Reshaping a nanobody against Gar1

A leucine on one strand of the target lies where the first and third binding loops of a nanobody meet. The target is Gar1, a protein of the H/ACA RNA-protein complex, from Nitrososphaerota.

Target sequence: MPKVTRRRYLLGTVYRSDEGKILVKASSIPNLGDKVLDNKLREIGYVSNVLGPASSPFVVVKLIKEIELPEGTELYGRR

Starting nanobody: QVQLVESGGGVVQAGGSLRLSCAASGSGFLINFMAWYRQAPGNVRRLVAAIRTFDGSTNYEDSVRGRFTISRDNAENTVSLQMNSLKPEDTAIYYCNVQYYDVESMGLGNSWGQGTQVTVSS

A model of the two together, with the target as the first chain:
Amino acid sequence: MPKVTRRRYLLGTVYRSDEGKILVKASSIPNLGDKVLDNKLREIGYVSNVLGPASSPFVVVKLIKEIELPEGTELYGRR
Amino acid sequence: QVQLVESGGGVVQAGGSLRLSCAASGSGFLINFMAWYRQAPGNVRRLVAAIRTFDGSTNYEDSVRGRFTISRDNAENTVSLQMNSLKPEDTAIYYCNVQYYDVESMGLGNSWGQGTQVTVSS
């Protein structure tokens, strides 16, 4: 990655995608409001909630555009 | 569907202790908060204590702070309320509440237990 002030990280993988929202099985703990990027690093939404125990977290992503992503698709977070 | 089973209520003298337990069962949901509410006769149901499952952060009604402790079993979806230094004012029906995400609909839901009576005699 280039040296930029914004940090990018692997958020996790799509668990379920439906009508304006994505449920992500998280690999990293995001902050609410973090931007969410697809595998081509295009902004697709933002973190709206974090669920489950810290050992097995899930993240709700609110989409800013109408897309559907297959289960297992990697998503990235940006602060 | 989230099913809740409450236990642990009863009759106790002032100054005594009780421990309430609530187990959430079913599939297809992710729990956000587990909580206890109480309702005295003729009154509205009011929050007593809540715990966020993600980070274990807690919130208490002022009147129970320092006397009641909400906790969660790490192994499963069970919440407990330890009630110490009980007062007659704590007499109420106590209800377990779970706020959850339904994985299939991706909507928020709430589920309530049937309630368990706690009676504190002087």

That leucine is the target's Leu51. The binder's loops are CDR1, CDR2 and CDR3, and numbering is sequential along each chain, not by an antibody scheme. All structures and outcomes here are computed predictions, not measurements. Each mutant is made from and compared with the incumbent, the best design so far, and every swap is in the binder.

If we swap in Y101M+M106G, does the binder hold the target any differently?

Result: Yes, it is predicted to lose hold. In CDR3, Tyr101 rests on the target's Leu51 and Val60, while Met106 lies along target residues Arg16, Asp18, Lys21, Ile22 and Leu23. The mutant has no reliable pose. Losing the ring, the long side chain or both could be responsible.

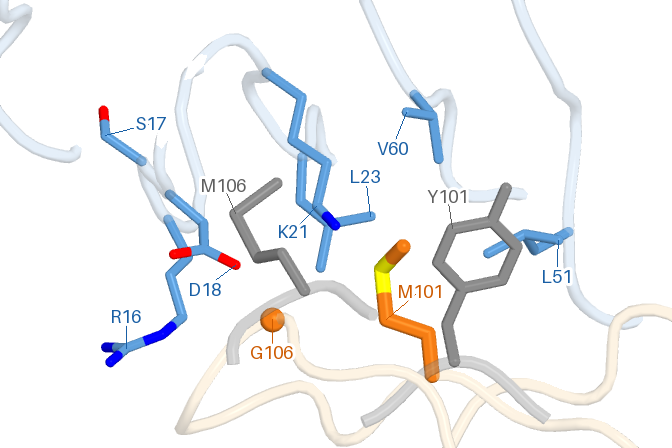
Y101M+M106G near the target's Arg16, Lys21, Leu23 and Leu51, with old side chains gray, new ones orange and target residues blue. These views use one predicted model apiece and draw its polar contacts as dashes; the discussion ignores those that don't recur across predictions.

Does R52N+Y101I improve binding?

Result: No, a regression is predicted. Arg52 in CDR2 hydrogen-bonds to the backbone of the target's Val50, which the shorter asparagine may not reach, and isoleucine covers less surface than Tyr101. The mutant's placement is uncertain, and the effects cannot be separated.

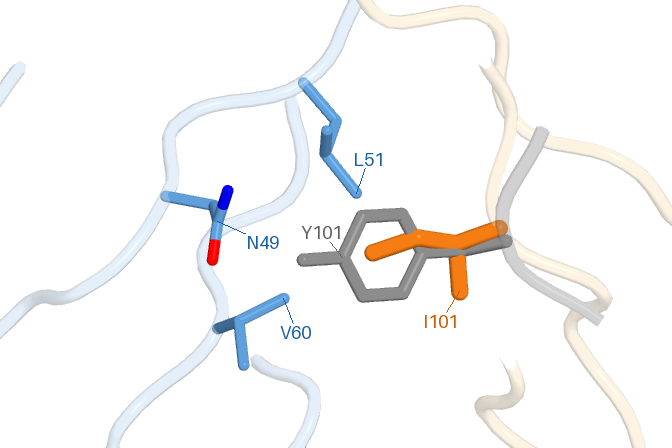
Y101I near the target's Asn49, Leu51 and Val60.

Is it true, as a colleague thinks, that F54T binds more poorly than the incumbent?

Result: Yes, the prediction agrees. Phe54 in CDR2 sits on a nonpolar patch formed by the target's Ile29, Val50 and Ala54. Threonine is probably too small and polar to cover it, although no dependable pose confirms this.

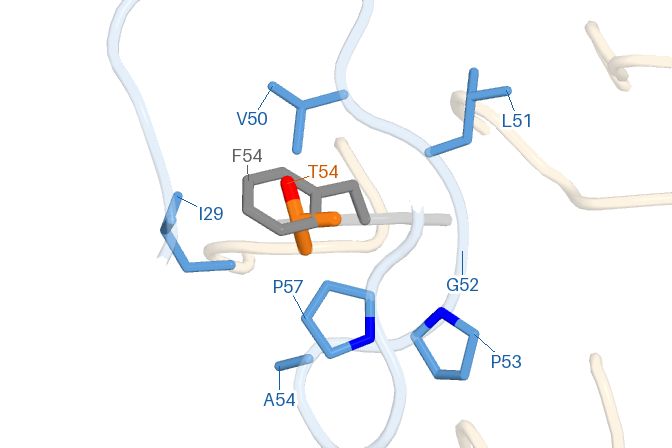
F54T near the target's Ile29, Val50 and Ala54.

Does L30T leave binding unchanged?

Result: No, predicted binding goes down. Leu30 in CDR1 nestles against the target's Leu23, Leu51 and Phe58. The mutant cannot be placed with confidence, but a hydroxyl among these greasy side chains would plausibly give up water without gaining a partner.

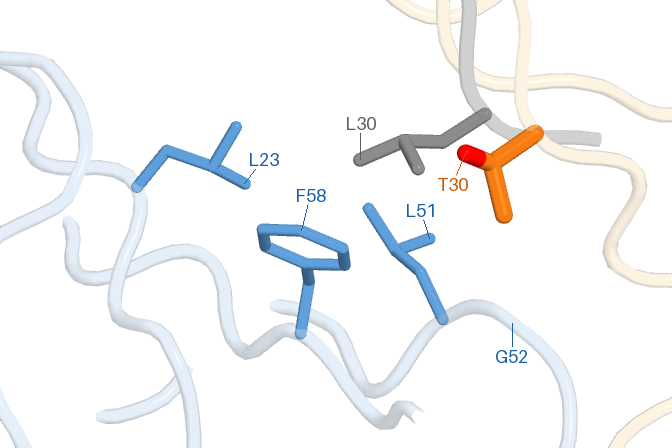
L30T near the target's Leu23, Leu51 and Phe58.

How does predicted affinity change with F54S+G107Y?

Result: It holds about steady, and the incumbent stays. Serine removes the Phe54 ring, while tyrosine adds one in CDR3, where Gly107 only grazes the target's Lys21. With no trustworthy pose, the tie is unexplained and does not show that the ring is dispensable.

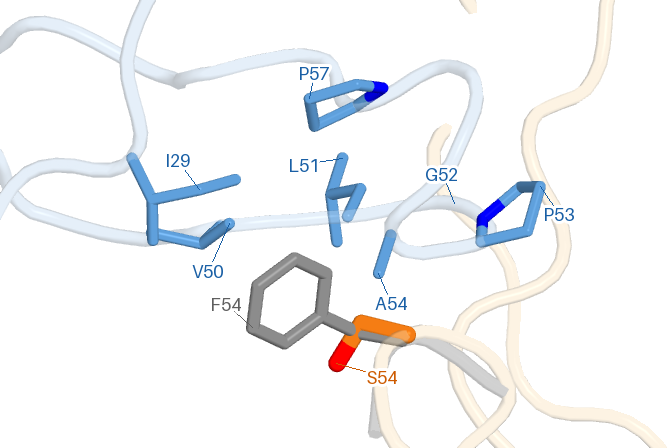
F54S, laid onto the earlier design's pose, near the target's Ile29, Val50 and Ala54.

Would V103Y+M106D make the binder better?

Result: Probably not; it is predicted to be worse. Val103 in CDR3 touches the target's Tyr15 and Leu23 and makes a backbone hydrogen bond to its Arg16. Tyrosine may crowd this spot, and aspartate puts a charge where Met106 meets the target's Ile22 and Leu23. No clear pose emerges to test either idea.

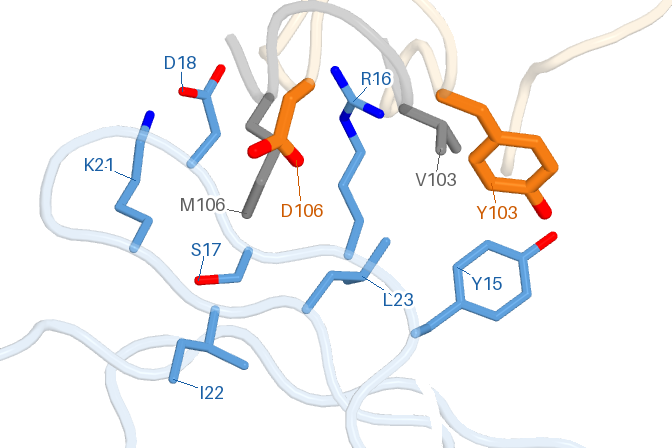
V103Y+M106D, laid onto the earlier design's pose, near the target's Tyr15, Arg16, Lys21 and Leu23.

Does the binder's grip change if we swap in L30I+N32R?

Result: Yes, it is predicted to hold on far better, and this mutant becomes the incumbent. In CDR1, Ile30 keeps the target's Leu51 and Phe58 but leaves its Leu23, and Arg32 leans on Leu51 as Asn32 did. The binder's Thr53 now meets the target's Gly52 and Pro53. The pair may seat the loops better, but neither swap can claim the gain alone.

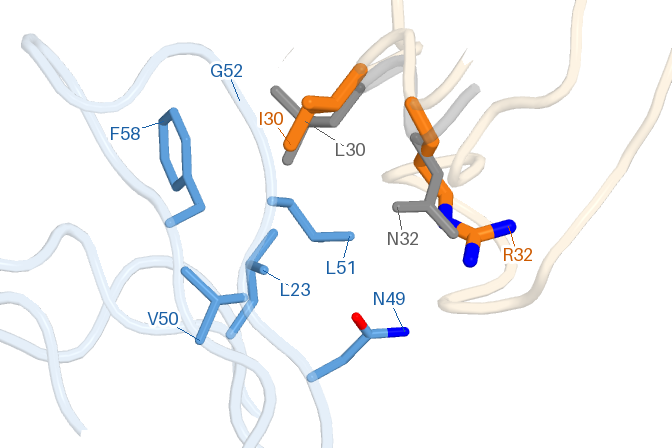
L30I+N32R near the target's Leu23, Asn49, Leu51 and Phe58.

Does R32L+F54I represent an improvement?

Result: No, the prediction is a regression. Leu32 still touches the target's Leu51. Ile54, however, settles on the target's Val50, Gly52 and Pro53, giving up Ile29 and Ala54, including the backbone hydrogen bond Phe54 makes to the latter. The binder's Thr53 loses its contacts too. A displaced CDR2 may be the cost, though either swap could contribute.

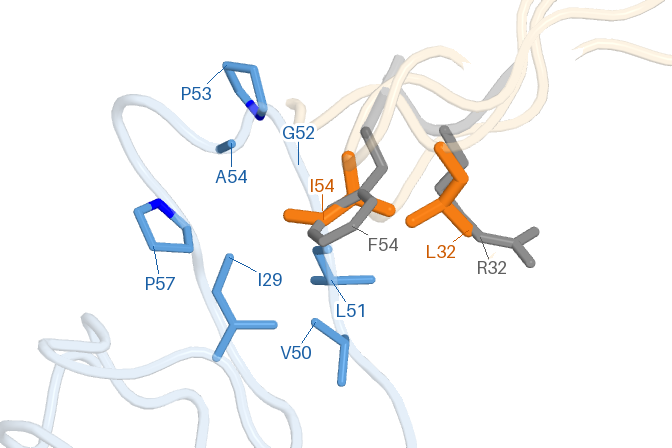
R32L+F54I near the target's Ile29, Val50, Leu51 and Pro53.

A colleague suspects that F54Y binds more poorly than the incumbent. Does it?

Result: Yes, it is predicted to bind far more poorly. Tyr54 still touches the target's Ile29 and Val50 but loses both packing and backbone bonding with its Ala54. The only addition is a hydroxyl, so this patch seems to have little tolerance for extra length or polarity.

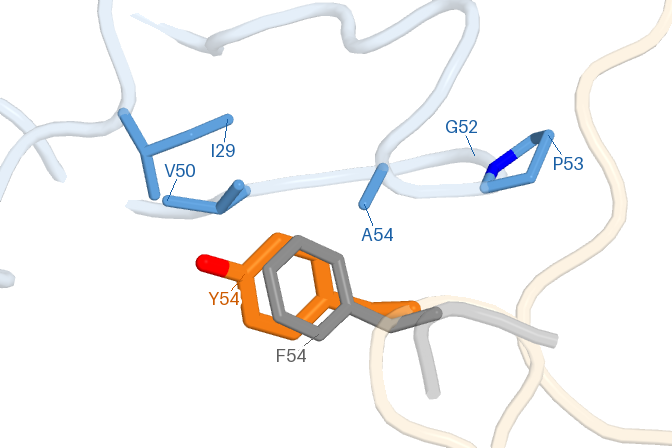
F54Y near the target's Ile29, Val50 and Ala54.

Does I31Y+T53V leave binding as it is?

Result: No, predicted binding goes up, and both swaps are carried forward. Tyr31 in CDR1 only brushes the target's Gly52, as Ile31 did. Val53 in CDR2 keeps threonine's contacts with the target's Gly52 and Pro53. Trading a hydroxyl for a methyl may suit that surface, but the unchanged contacts do not explain the gain.

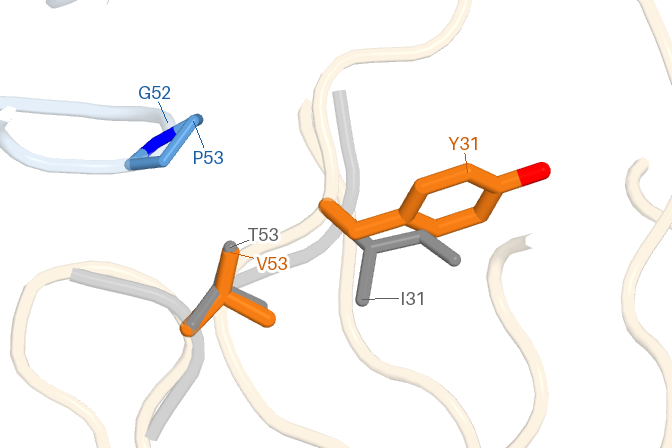
I31Y+T53V near the target's Gly52 and Pro53.

What does F54T do to the predicted affinity of this incumbent?

Result: It falls sharply. This time there is a pose to read: Thr54 touches the target's Val50 and Leu51, but loses its Ile29 and Ala54, along with the backbone hydrogen bond. A short side chain apparently cannot span the patch.

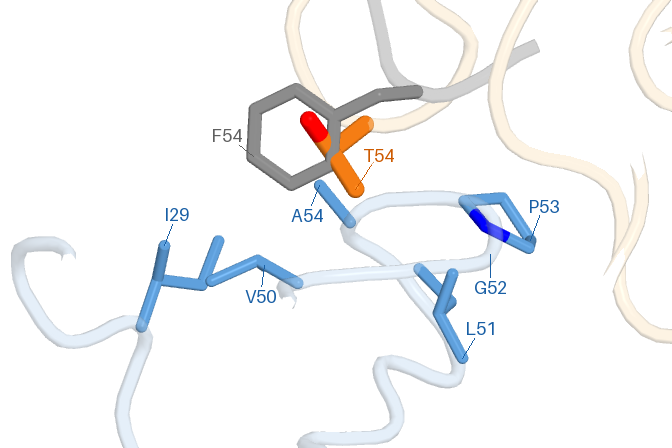
F54T near the target's Ile29, Val50, Leu51 and Ala54.

Would V103N make a better binder?

Result: Probably not; it looks far worse in the prediction. Asparagine puts a polar amide where valine meets the target's Tyr15 and Leu23. The model finds no convincing pose, so the loss of nonpolar packing is a likely cause but an unconfirmed one.

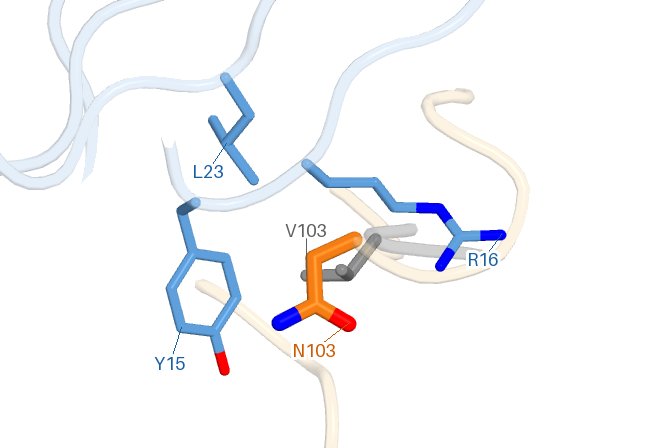
V103N near the target's Tyr15, Arg16 and Leu23.

With V53Q+F54M swapped in, does the binder hold on any differently?

Result: Yes, its predicted hold is much weaker. Gln53 only skims the target's Gly52 and Pro53, where valine sat snugly. Met54 spreads along the target from Val50 to Ala54 and keeps the backbone bond, yet misses Ile29. Either loss could matter, and touching more residues need not mean a better fit.

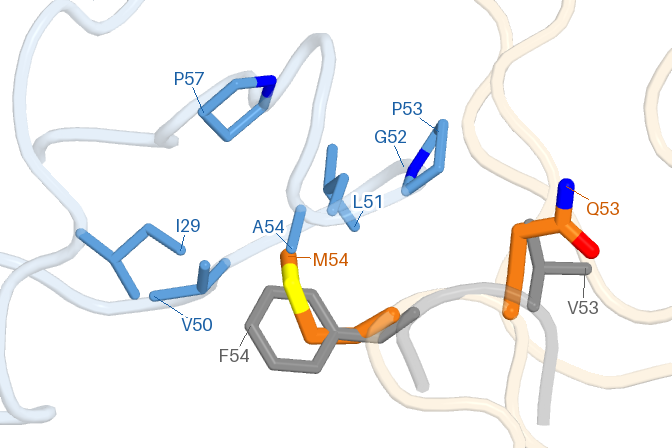
V53Q+F54M near the target's Ile29, Gly52, Pro53 and Ala54.

Is Y101W an improvement?

Result: Yes, an improvement is predicted, and it joins the incumbent. Trp101 keeps the target's Leu23, Leu51 and Val60, which tyrosine touches by this stage, and also reaches its Lys21. The broader ring probably covers this largely nonpolar face more fully. Elsewhere, the binder's Tyr31 gains a backbone hydrogen bond with the target's Gly52, while Met106 lets go of the target's Asp18.

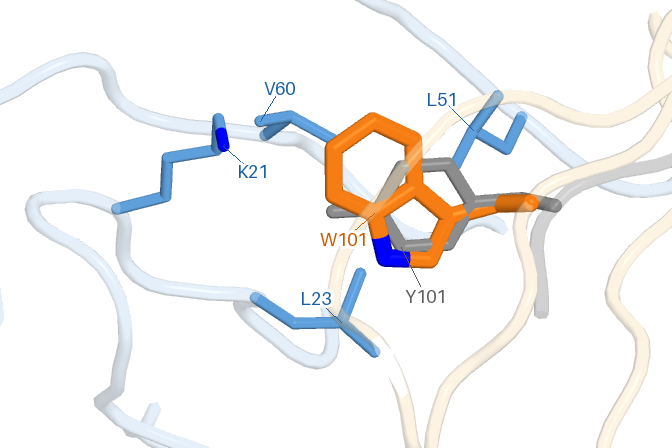
Y101W near the target's Lys21, Leu23, Leu51 and Val60.

Is a colleague correct that F54Y+S105P binds more poorly than the incumbent?

Result: Yes, by a wide predicted margin. Tyr54 retains phenylalanine's contacts here, while Pro105 in CDR3 drops serine's faint touch on the target's Glu19. The binder's Val103 and Glu104 lose their backbone bonds to the target's Arg16, and Trp101 leaves the target's Leu23. Glu104 gains a salt bridge to that arginine and Met106 meets the target's Ser17 and Asp18, evidently without compensating. Proline may distort the loop, but F54Y also fares badly alone.

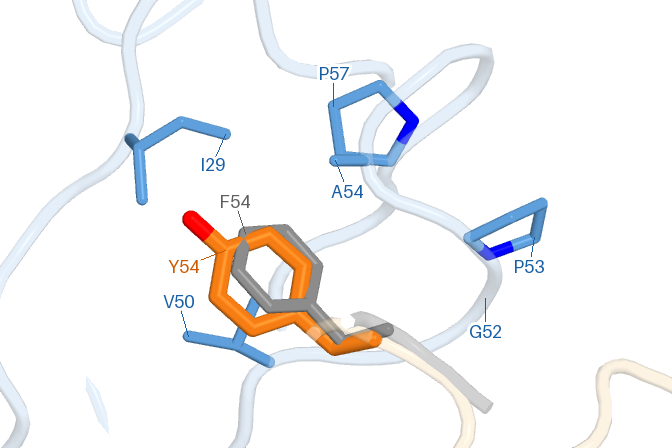
F54Y near the target's Ile29, Val50 and Ala54.

Is binding unchanged by F54L?

Result: No, predicted binding goes up, and the swap is kept. Leu54 preserves contact with the target's Ile29, Val50 and Ala54 and the backbone bond to that alanine, and it adds a backbone bond to the target's Gly52. Leucine seems long enough to span the patch yet compact enough to let the backbones draw together.

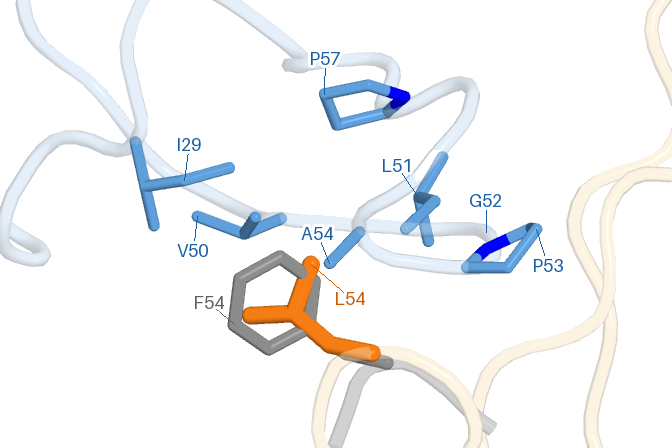
F54L near the target's Ile29, Val50, Gly52 and Ala54.

What change in predicted affinity follows from L108F?

Result: It holds about steady, so the swap is not kept. Leu108 in CDR3 hardly reaches the target's Asn49, whereas Phe108 rests on both that residue and Leu51. The binder's Val103 also regains the target's Tyr15. These extra contacts bring no clear predicted benefit.

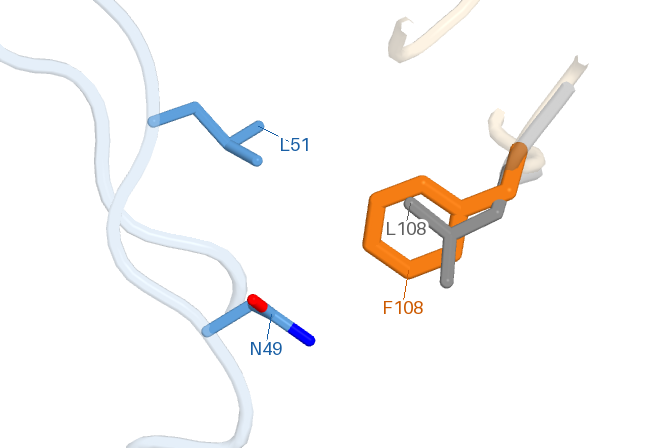
L108F near the target's Asn49 and Leu51.

Would L54R+V103I improve the binder?

Result: Probably not; it is predicted to be far worse. Arg54 keeps the target's Val50 and the backbone bond to its Ala54, but no longer packs against Ile29 or Ala54 or bonds to Gly52. The binder's Tyr31 and Arg32 lose hydrogen bonds to the target's Gly52 and Asn49, respectively. Ile103 keeps valine's contacts and adds the target's Tyr15. A charge on the nonpolar patch is the likelier cause, though it is not tested alone.

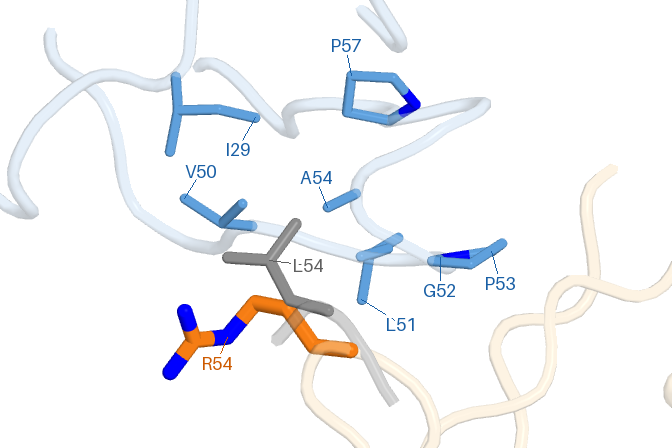
L54R near the target's Ile29, Val50, Gly52 and Ala54.

If we swap in V103Y, does the hold on the target change?

Result: Yes, it is predicted to weaken greatly. Tyr103 keeps the backbone bond to the target's Arg16 and the contact with its Leu23, and now also lies against the arginine. The contacts do not explain the drop, though the ring may be too bulky here.

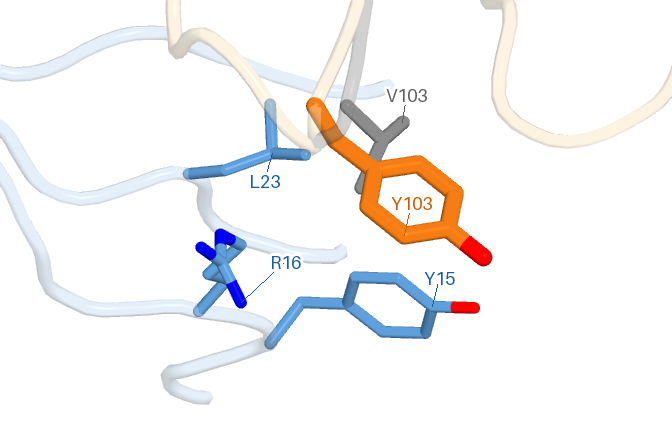
V103Y near the target's Tyr15, Arg16 and Leu23.

The best design overall carries L30I+I31Y+N32R+T53V+F54L+Y101W. It is predicted to bind far better than the starting nanobody, and its interface is modelled with confidence.

Final sequence: QVQLVESGGGVVQAGGSLRLSCAASGSGFIYRFMAWYRQAPGNVRRLVAAIRVLDGSTNYEDSVRGRFTISRDNAENTVSLQMNSLKPEDTAIYYCNVQYWDVESMGLGNSWGQGTQVTVSS

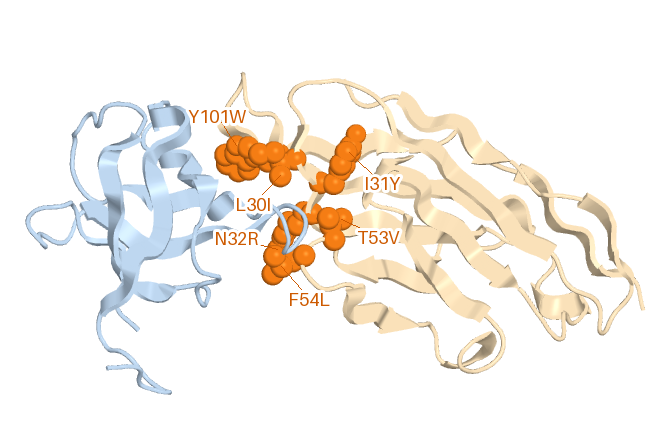
The whole final complex, with the target pale blue, the binder pale orange and side chains that differ from the start as orange spheres.

The predictions favor a binder that covers the nonpolar face around the target's Leu51. In the final model, the binder's Ile30 meets the target's Leu23, Leu51 and Phe58, and the broad ring of Trp101 spans its Lys21, Leu23, Leu51 and Val60. The binder's Arg32 lies on Leu51 and hydrogen-bonds to the target's Asn49, though its own contribution is never isolated.

At the target's Ile29, Val50 and Ala54, the predictions favor a medium-sized nonpolar side chain, with leucine the best tried at binder position 54. Beside it, Val53 covers the target's Gly52 and Pro53, while the binder's Tyr31 and Leu54 bond to this loop through their backbones. In CDR3, they favor keeping the small nonpolar Val103, the long Met106, and the backbone bonds to the target's Arg16 and Lys21.

The swaps they disfavor are threonine at binder position 30, threonine or tyrosine at 54, and asparagine or tyrosine at 103. Arginine at 54, proline at 105 and replacements for Met106 are also suspect, although each appears only alongside another swap.